# Designing a minibinder against Chloroflexus MarR

The target was the regulatory protein MarR from Chloroflexus.

Target sequence: MYHELDPPYTAEQVAKLFNLVHSELMGQSMETLLQFLQRSNLSMPRLVSLMYIQRQRATTISSLSEHLNLTLGTTSQMIEQLVQDGLVERSEAPHDRRQKLVSLTATGEAIVAEARQIRLHEASRHLSRLPPALLAQLGQALHAACREWNLVTTT

Starting minibinder: SDDDEEIKERNKRLYDEYFKQAVDLLKRADELLAEDGDDPETQKIVAEIRKKIKRLMFAMLEIPQ

Predicted structure:
Amino acid sequence: MYHELDPPYTAEQVAKLFNLVHSELMGQSMETLLQFLQRSNLSMPRLVSLMYIQRQRATTISSLSEHLNLTLGTTSQMIEQLVQDGLVERSEAPHDRRQKLVSLTATGEAIVAEARQIRLHEASRHLSRLPPALLAQLGQALHAACREWNLVTTT
Amino acid sequence: SDDDEEIKERNKRLYDEYFKQAVDLLKRADELLAEDGDDPETQKIVAEIRKKIKRLMFAMLEIPQ
């Protein structure tokens, strides 16, 4: 049963609320990443690189350089090391022999999947404190937004 | 070149120093919470430690390693 009138929410109000909830869910996220870096023997820019490459499926060194705010040369050297470590692989774009693409190997995918699961577990722990009816309403709203924007809802 | 190798070595030392500081701060926060995690003053100290860890990790991101 609805209250007599739901308050109207503007996009700005929803964005502010989302930012507050997101901050709460990610409250220990830097500590979790630090512990993962320690266990995985990865540097911070390397882990962020792997995560970015996974989201893009394949990307250029130029895109990665901009994302990390590092020079092209520095980024290329880091990618060389990641290739040597078996975490990423290179290819050339079709019809553009000078465009180098990078993508994850199976080993690189597994590392990113582990890091993602650790962060999802942390968020899930916070969300489990919500009353079940509220959690269901939140899930339905988020699922509807994912459908609207054609976002992947698996894993 | 020798200059490039010196830059790589300096970057490695700086990154490792920040990483060590972040790990030590994490251990300190965990110890404080285990000793008296319900104490409001302890929670304030832990919150400040966590801010320092965050700043160190952002600094580490900008060091090529």
């Amino acid at each position: 049963m609805y209250h007599e009138l739901d308050p109207p929410y503007t996009a700005e109000q929803v964005a502010k609320l989302f930012n507050l909830v997101h901050s709460e869910l990610m409250g220990q996220s830097m500590e979790t990443l630090l512990q993962f870096l320690q266990r995985s023997n990865l540097s911070m820019p390397r882990l962020v690189s792997l995560m970015y490459i996974q989201r893009q499926r394949a990307t250029t060194i130029s895109s990665l350089s901009e994302h990390l705010n590092l020079t092209l040369g520095t980024t290329s050297q880091m990618i060389e090391q990641l290739v040597q470590d078996g975490l990423v692989e290179r290819s050339e774009a079709p019809h553009d022999r000078r465009q180098k693409l990078v993508s994850l190997t199976a080993t690189g995918e597994a590392i990113v999947a582990e890091a993602r699961q650790i962060r999802l577990h942390e968020a899930s722990r916070h969300l489990s404190r919500l009353p079940p009816a509220l959690l269901a309403q939140l899930g339905q709203a988020l699922h509807a937004a994912c459908r609207e924007w054609n976002l992947v809802t698996t894993t | 070149s020798d200059d490039d190798e010196e830059i790589k070595e300096r970057n490695k030392r700086l990154y490792d120093e920040y990483f060590k500081q972040a790990v030590d701060l994490l251990k300190r926060a965990d110890e404080l919470l285990a000793e008296d995690g319900d104490d409001p003053e302890t929670q304030k100290i832990v919150a400040e430690i966590r801010k320092k860890i965050k700043r160190l990790m952002f600094a580490m991101l900008e060091i090529p390693q």

All structures and binding outcomes described here were predicted by computation, and none was measured.

## The binder's helices and the face around MarR Leu34

The first design put phenylalanine in place of the binder's Tyr15 and methionine in place of Phe19, and it scored below the starting sequence. Tyr15 had hydrogen-bonded to the backbone of MarR Met44, while Phe19 lay against MarR Leu34, Leu37 and Gln38. The variant could not be placed reliably. Phenylalanine lacks the hydroxyl for that bond, but either substitution could have been responsible.

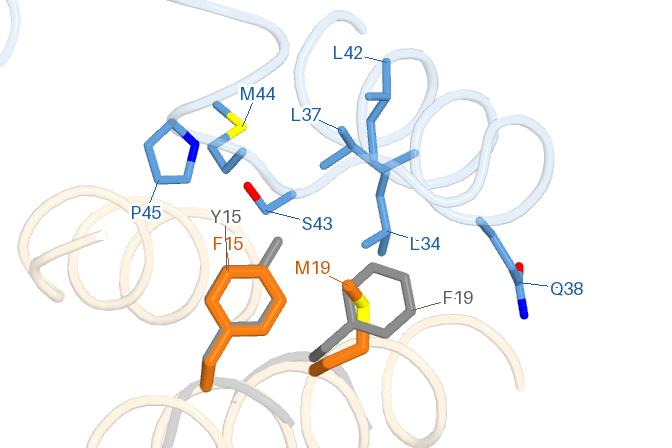
Phe15 and Met19 overlaid on the earlier pose near MarR Leu34, Leu37 and Met44, with old side chains gray, new ones orange and target residues blue. These views use one predicted model apiece and draw its polar contacts as dashes; a bond that most other predictions lack is treated as absent in the text.

With isoleucine in place of Leu26 and methionine in place of Leu61, the binder was predicted to bind more weakly. Leu26 had rested on MarR Glu31, Leu34 and Gln35, and Leu61 on MarR Met44, Pro45 and Val48. Both substitutions preserved hydrophobicity, so shape may have mattered, but there was no dependable pose to inspect.

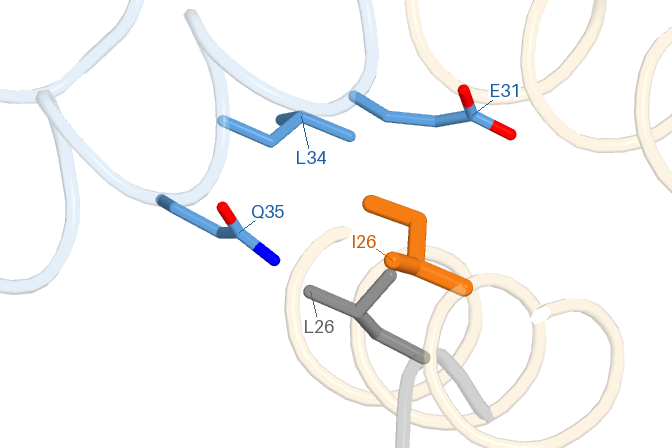
Isoleucine in place of Leu26, beside MarR Glu31, Leu34 and Gln35.

Aspartate in place of Met57, together with leucine in place of Met60, came out behind. Met57 had reached a hydrophobic patch formed by MarR Met30, Leu33, Leu34 and Met44, the last of which Met60 also touched. The new binding mode was uncertain, though burying a carboxylate there would plausibly be costly.

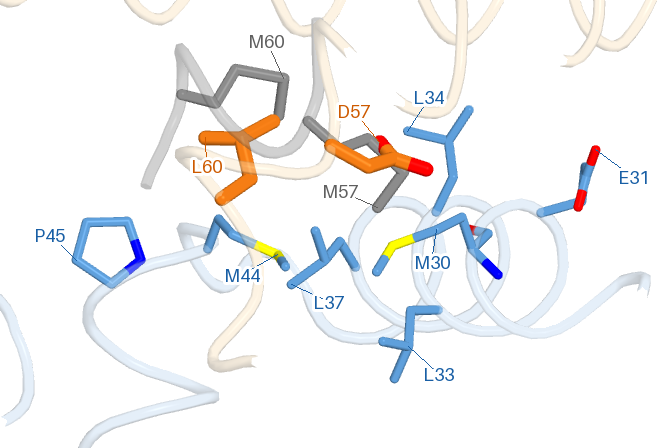
Asp57 and Leu60 superimposed on the earlier pose, by MarR Met30, Leu33, Leu34 and Met44.

The predicted effect of alanine in place of Val23 and asparagine in place of Ile53 was negative, leaving the starting binder as the parent sequence. Val23 had met MarR Leu34 and Gln38, and Ile53 had leaned on MarR Glu31. Both substitutions removed nonpolar surface, which may explain why no convincing complex emerged.

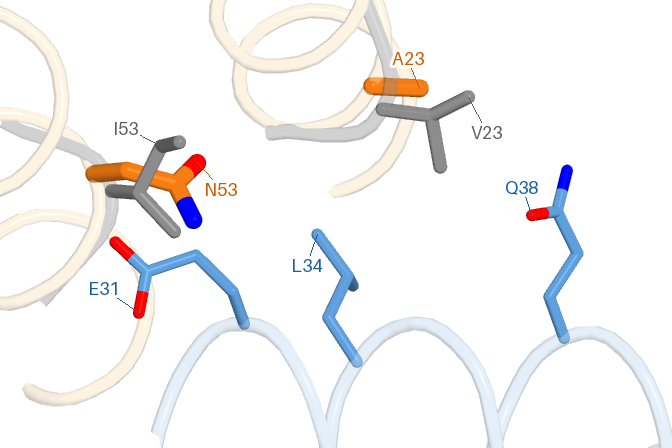
Ala23 and Asn53 laid over the earlier pose, near MarR Glu31, Leu34 and Gln38.

## Around MarR Met30 and Glu31

A design with lysine in place of Ala29 and methionine in place of Phe58 was predicted to bind more tightly, and it became the parent sequence. Ala29 had made no consistent contact, whereas Lys29 formed a salt bridge with MarR Glu31. Met58 only grazed MarR Met26 and Met30, where Phe58 had sat against Met30, and the binder's Gln65 lost its backbone hydrogen bonds to MarR Ser43 and Arg46. The new charge pair offered an appealing explanation, but it was not isolated.

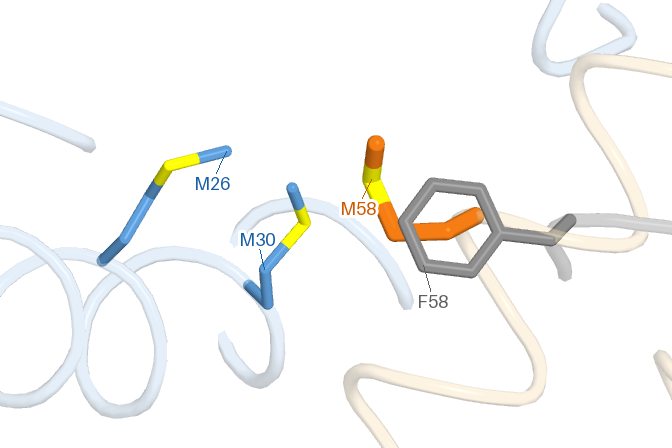
Methionine in place of Phe58, next to MarR Met26 and Met30.

Isoleucine in place of Met57 and glutamine in place of Glu62 scored below this parent sequence. Ile57 kept MarR Met30 and Met44 but gave up Leu33 and Leu34, and the binder's Leu26 also came off Leu34. Position 62 had no regular partner before or after. A shorter, branched side chain probably could not span the patch as methionine had.

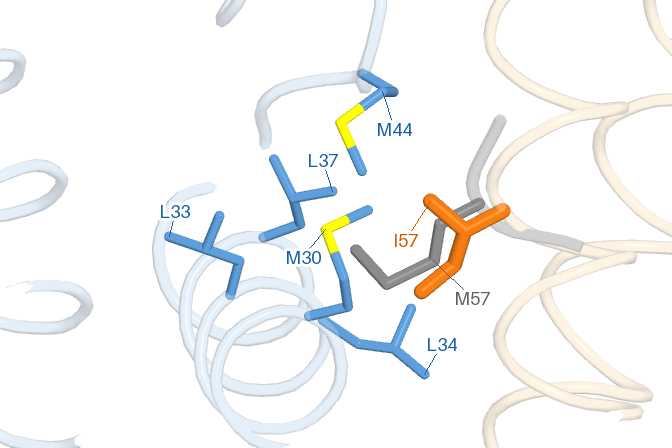
Isoleucine in place of Met57, among MarR Met30, Leu33, Leu34 and Met44.

## MarR Gln38 and the binder's tail

Tryptophan in place of Val23, paired with lysine in place of Glu35, came out ahead, and both were carried forward. The broad indole retained MarR Leu34 and Gln38 and added Gln35. Elsewhere in the binder, Gln65 recovered its backbone hydrogen bond to MarR Ser43, while Phe19 left MarR Leu37. Binder position 35 made no lasting contact with either charge, although an indirect contribution remained possible.

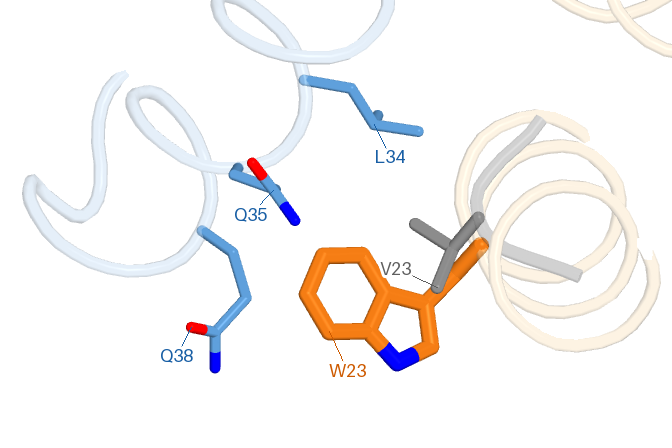
Tryptophan in place of Val23, with MarR Leu34, Gln35 and Gln38.

Next came valine in place of Trp23 and alanine in place of Pro64. This design scored far above the parent sequence and replaced it. Val23 now touched only MarR Gln38, and Ala64 brushed MarR Val48, His67 and Leu68, where proline had rested on Thr74. The whole binder shifted: its Lys8 settled against MarR Asn69, Leu70 and Thr71, Tyr15 left MarR Ser43 and the Met44 backbone, and Phe19 left MarR Gln38.

Since valine merely restored the original residue, the advance over the earlier Val23 parent sequence lay with Ala64, Lys35 or their combination. Removing proline's backbone constraint may have let the binder seat itself differently.

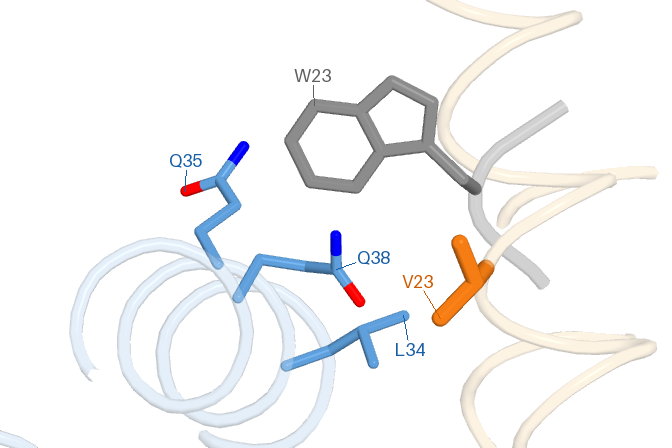
Valine in place of Trp23, facing MarR Leu34, Gln35 and Gln38.

## The methionine-rich patch

Alanine in place of Lys12 and tyrosine in place of Met57 had a strongly negative predicted effect. Lys12 had lain against MarR Thr74, while Ala12 scarcely reached MarR Leu70. Tyr57 held most of the hydrophobic patch but missed Leu33, and the binder's Ala22 and Met58 lost MarR Leu34 and Met26, respectively. The rigid ring may have disturbed its neighbours, though trimming the lysine could also have contributed.

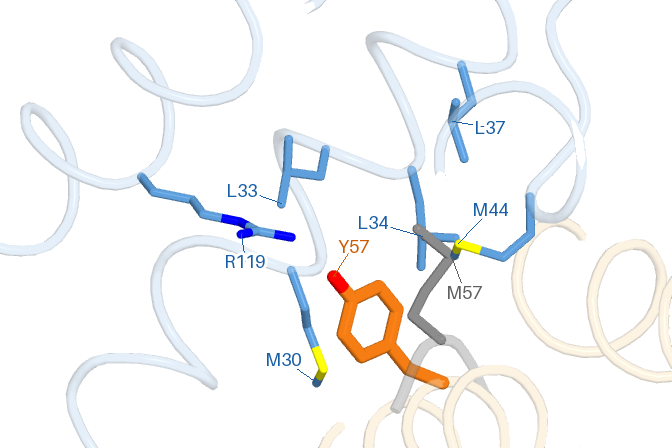
Tyrosine in place of Met57, amid MarR Met30, Leu33, Leu34 and Met44.

With arginine in place of Lys29 and valine in place of Met57, the design came out behind. Arg29 preserved the salt bridge to MarR Glu31, although the binder's Leu26 no longer touched that glutamate. Val57 reached only MarR Met30, making the loss of hydrophobic coverage the likelier cause.

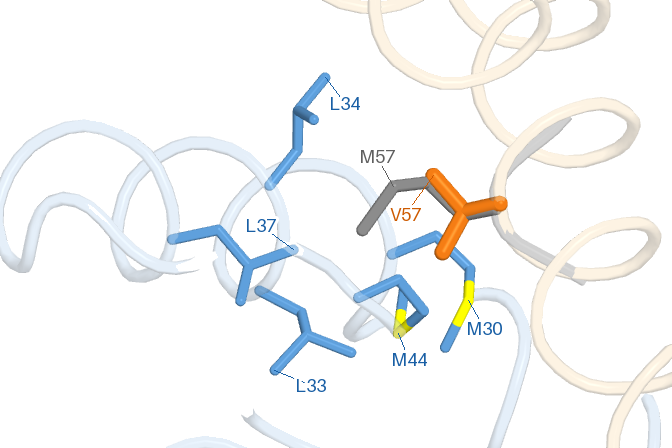
Valine in place of Met57, shown with MarR Met30, Leu33, Leu34 and Met44.

A binder carrying histidine in place of Met58 and phenylalanine in place of Gln65 was predicted to bind more weakly. His58 kept MarR Met30 but lost Met26, while Phe65 turned a glancing contact with MarR His67 into a fuller one. A polar imidazole may have suited the neighbouring methionines less well than a flexible thioether.

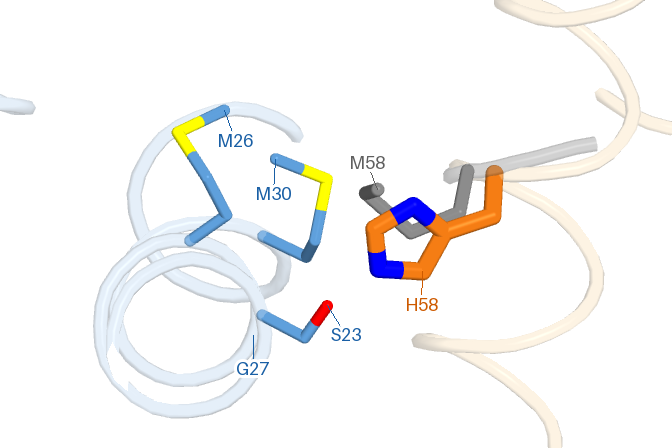
Histidine in place of Met58, near MarR Met26, Gly27 and Met30.

## From the MarR Asn69 loop to Glu31

Valine in place of Asn11, combined with phenylalanine in place of Ala22, scored far below the parent sequence. Asn11 had hydrogen-bonded to the backbone of MarR Asn69, and Ala22 had fitted against MarR Leu34. A valine side chain cannot make that bond, and phenylalanine may have crowded the interface, but without a trustworthy pose both ideas remained conjecture.

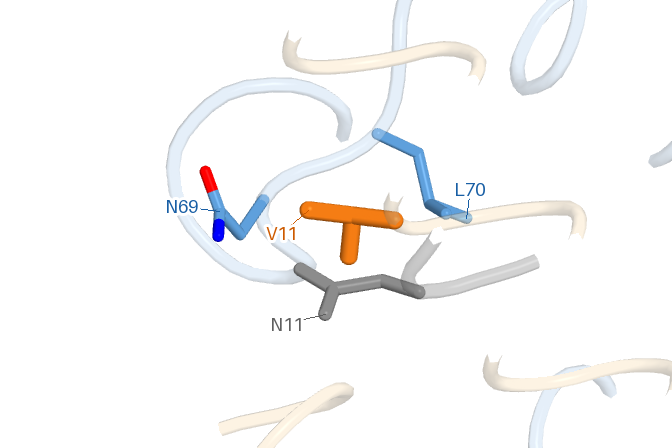
Valine in place of Asn11, beside MarR Asn69 and Leu70.

Tyrosine in place of Phe19 and lysine in place of Leu26 left the prediction essentially unchanged, and neither was kept. Tyr19 covered MarR Leu34 and Leu37 as phenylalanine had. Lys26 retained MarR Leu34 and Gln35, presumably through its aliphatic stem, but lost contact with Glu31 despite their opposite charges.

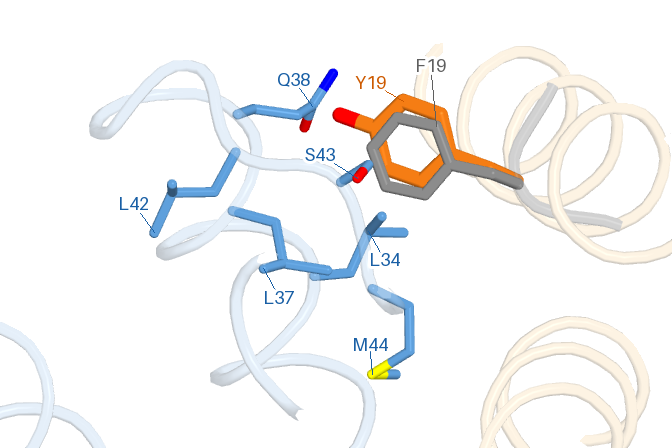
Tyrosine in place of Phe19, by MarR Leu34, Leu37 and Gln38.

For lysine in place of Arg50 and arginine in place of Ile63, the predicted effect was negative. Lys50 still touched MarR Glu31 but no longer formed the salt bridge, suggesting that arginine's reach and geometry mattered beyond its charge. Position 63 only skimmed MarR Leu68 and Asn69 in either form. The binder's Tyr15 also lost the hydrogen bond to the MarR Leu68 backbone that it had made in the shifted pose.

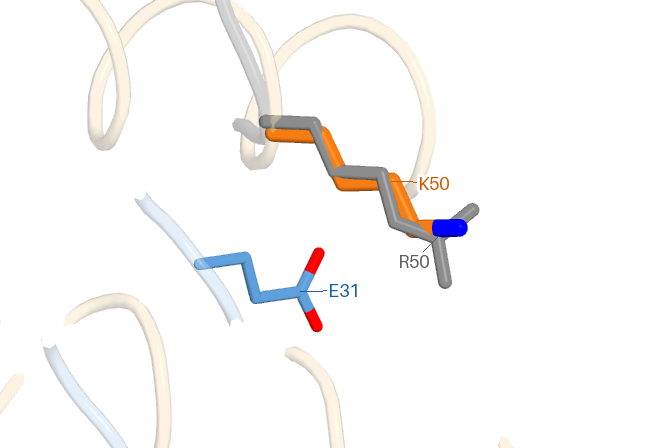
Lysine in place of Arg50, opposite MarR Glu31.

Methionine in place of Tyr15 and phenylalanine in place of Met60 came out far behind. Met15 kept MarR Leu70 but surrendered Pro45 and the hydrogen bond to Leu68. Phe60 added MarR Pro45 to its contact with Met44, yet the binder's Phe19, Leu26 and Met57 lost MarR Leu37, Glu31 and Leu33, respectively. Either the missing tyrosine or the added bulk at position 60 could have loosened the central packing.

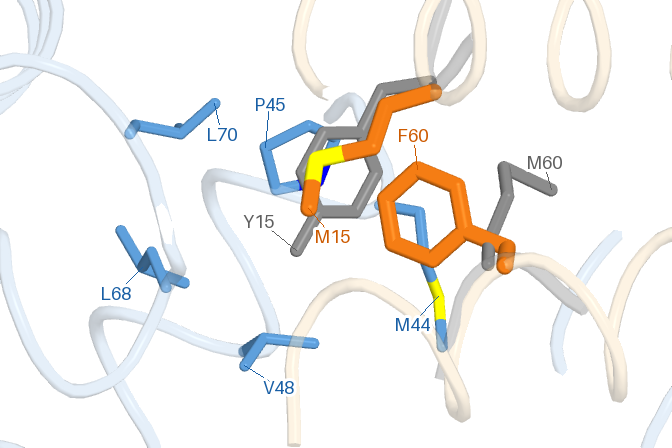
Methionine in place of Tyr15 and phenylalanine in place of Met60, with MarR Met44, Pro45, Leu68 and Leu70.

## The MarR leucines at 33, 34 and 37

A design with methionine in place of Glu17 and tyrosine in place of Phe19 scored about level with the parent sequence, which was retained. Position 17 had no persistent contact in either case, and Tyr19 again lay on MarR Leu34 and Leu37. The extra hydroxyl appeared to be tolerated without offering an advantage.

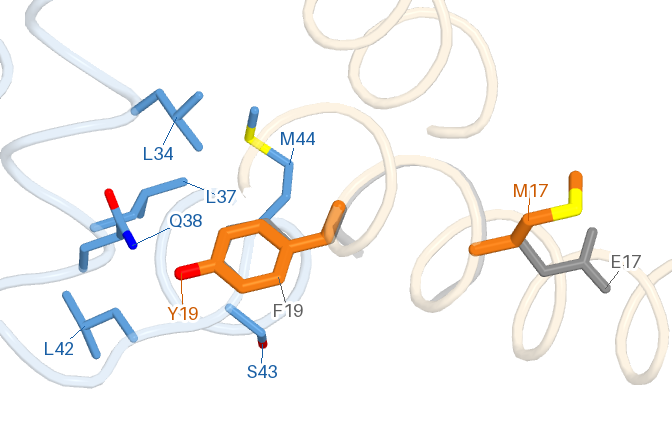
Tyrosine in place of Phe19 and methionine in place of Glu17, shown with MarR Leu34 and Leu37.

With leucine in place of Met57 and aspartate in place of Ile63, the binder was predicted to bind much more weakly. Leu57 reached MarR Met30, Leu34 and Met44 but not Leu33. Asp63 lost isoleucine's faint contact with MarR Leu68 and Asn69, and the binder's Tyr15 lost its bond to the Leu68 backbone. The size of the drop may have reflected disturbance at both sites.

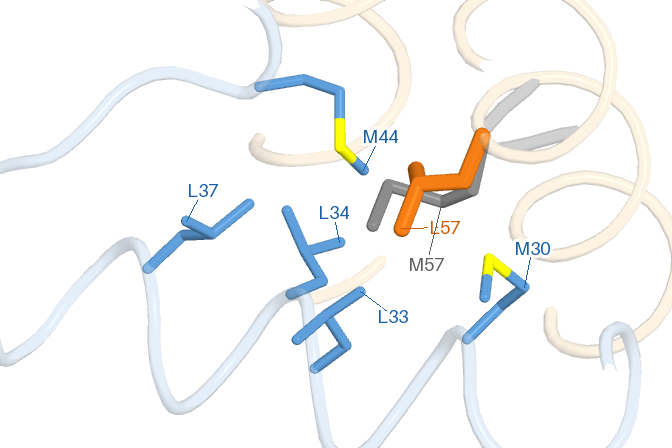
Leucine in place of Met57, near MarR Met30, Leu33, Leu34 and Met44.

Aspartate in place of Lys29 and histidine in place of Met57 scored far below the parent sequence. No reliable arrangement was found for this complex. An acid replacing the salt-bridge partner of MarR Glu31 would be expected to repel it, and histidine probably made a poor match for the hydrophobic patch that methionine had covered.

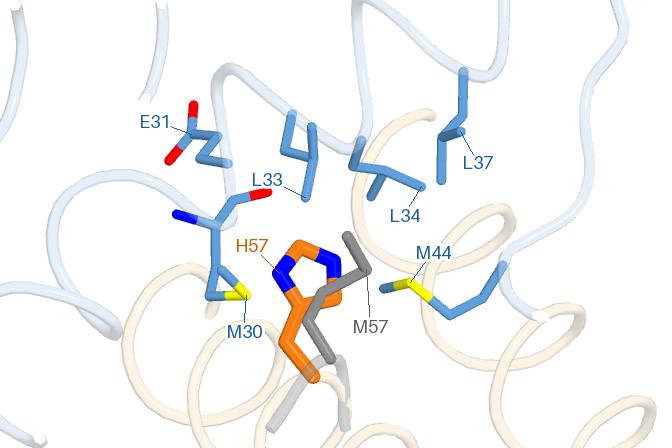
Histidine in place of Met57, overlaid on the earlier pose with MarR Met30, Glu31, Leu33, Leu34 and Met44.

## The interface as a whole

The best design was the one that restored Val23 and introduced Ala64. It differed from the start by Lys29, Lys35, Met58 and Ala64, scored far above it, and had a confidently predicted interface.

Final sequence: SDDDEEIKERNKRLYDEYFKQAVDLLKRKDELLAKDGDDPETQKIVAEIRKKIKRLMMAMLEIAQ

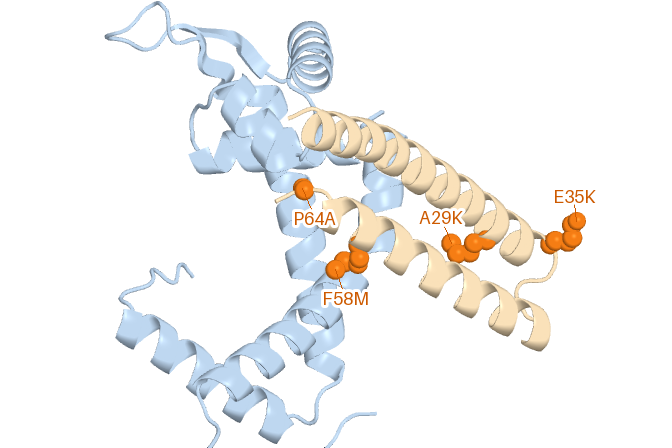
The final complex, with MarR pale blue, the binder pale orange and side chains that differ from the start as orange spheres.

The predictions favored a long, flexible, unbranched hydrophobic side chain at binder position 57, spanning MarR Met30, Leu33, Leu34 and Met44. Every design that replaced this methionine fell behind, and those that could be placed all missed Leu33. Met58, Met60 and Leu61 completed the nonpolar surface of the binder's second helix. On the first helix, phenylalanine or tyrosine served at 19, alongside a small Ala22, Val23 and a Leu26 for which lysine appeared acceptable.

Around that core, the favored design offered Lys29 and Arg50 as salt-bridge partners for MarR Glu31. Its Asn11 and Tyr15 hydrogen-bonded to the MarR backbone at Asn69 and Leu68, while its Lys8 and Lys12 lay along the target between Asn69 and Thr74, in a pose that appeared with alanine in the tail.

Because substitutions came in pairs, these preferences were inferences. On that footing, the predictions argued against branched, aromatic or charged residues at binder position 57, an acid facing MarR Glu31, bulky rings at binder positions 22 and 60, and side chains at 11 and 15 that cannot hydrogen-bond to the target's backbone.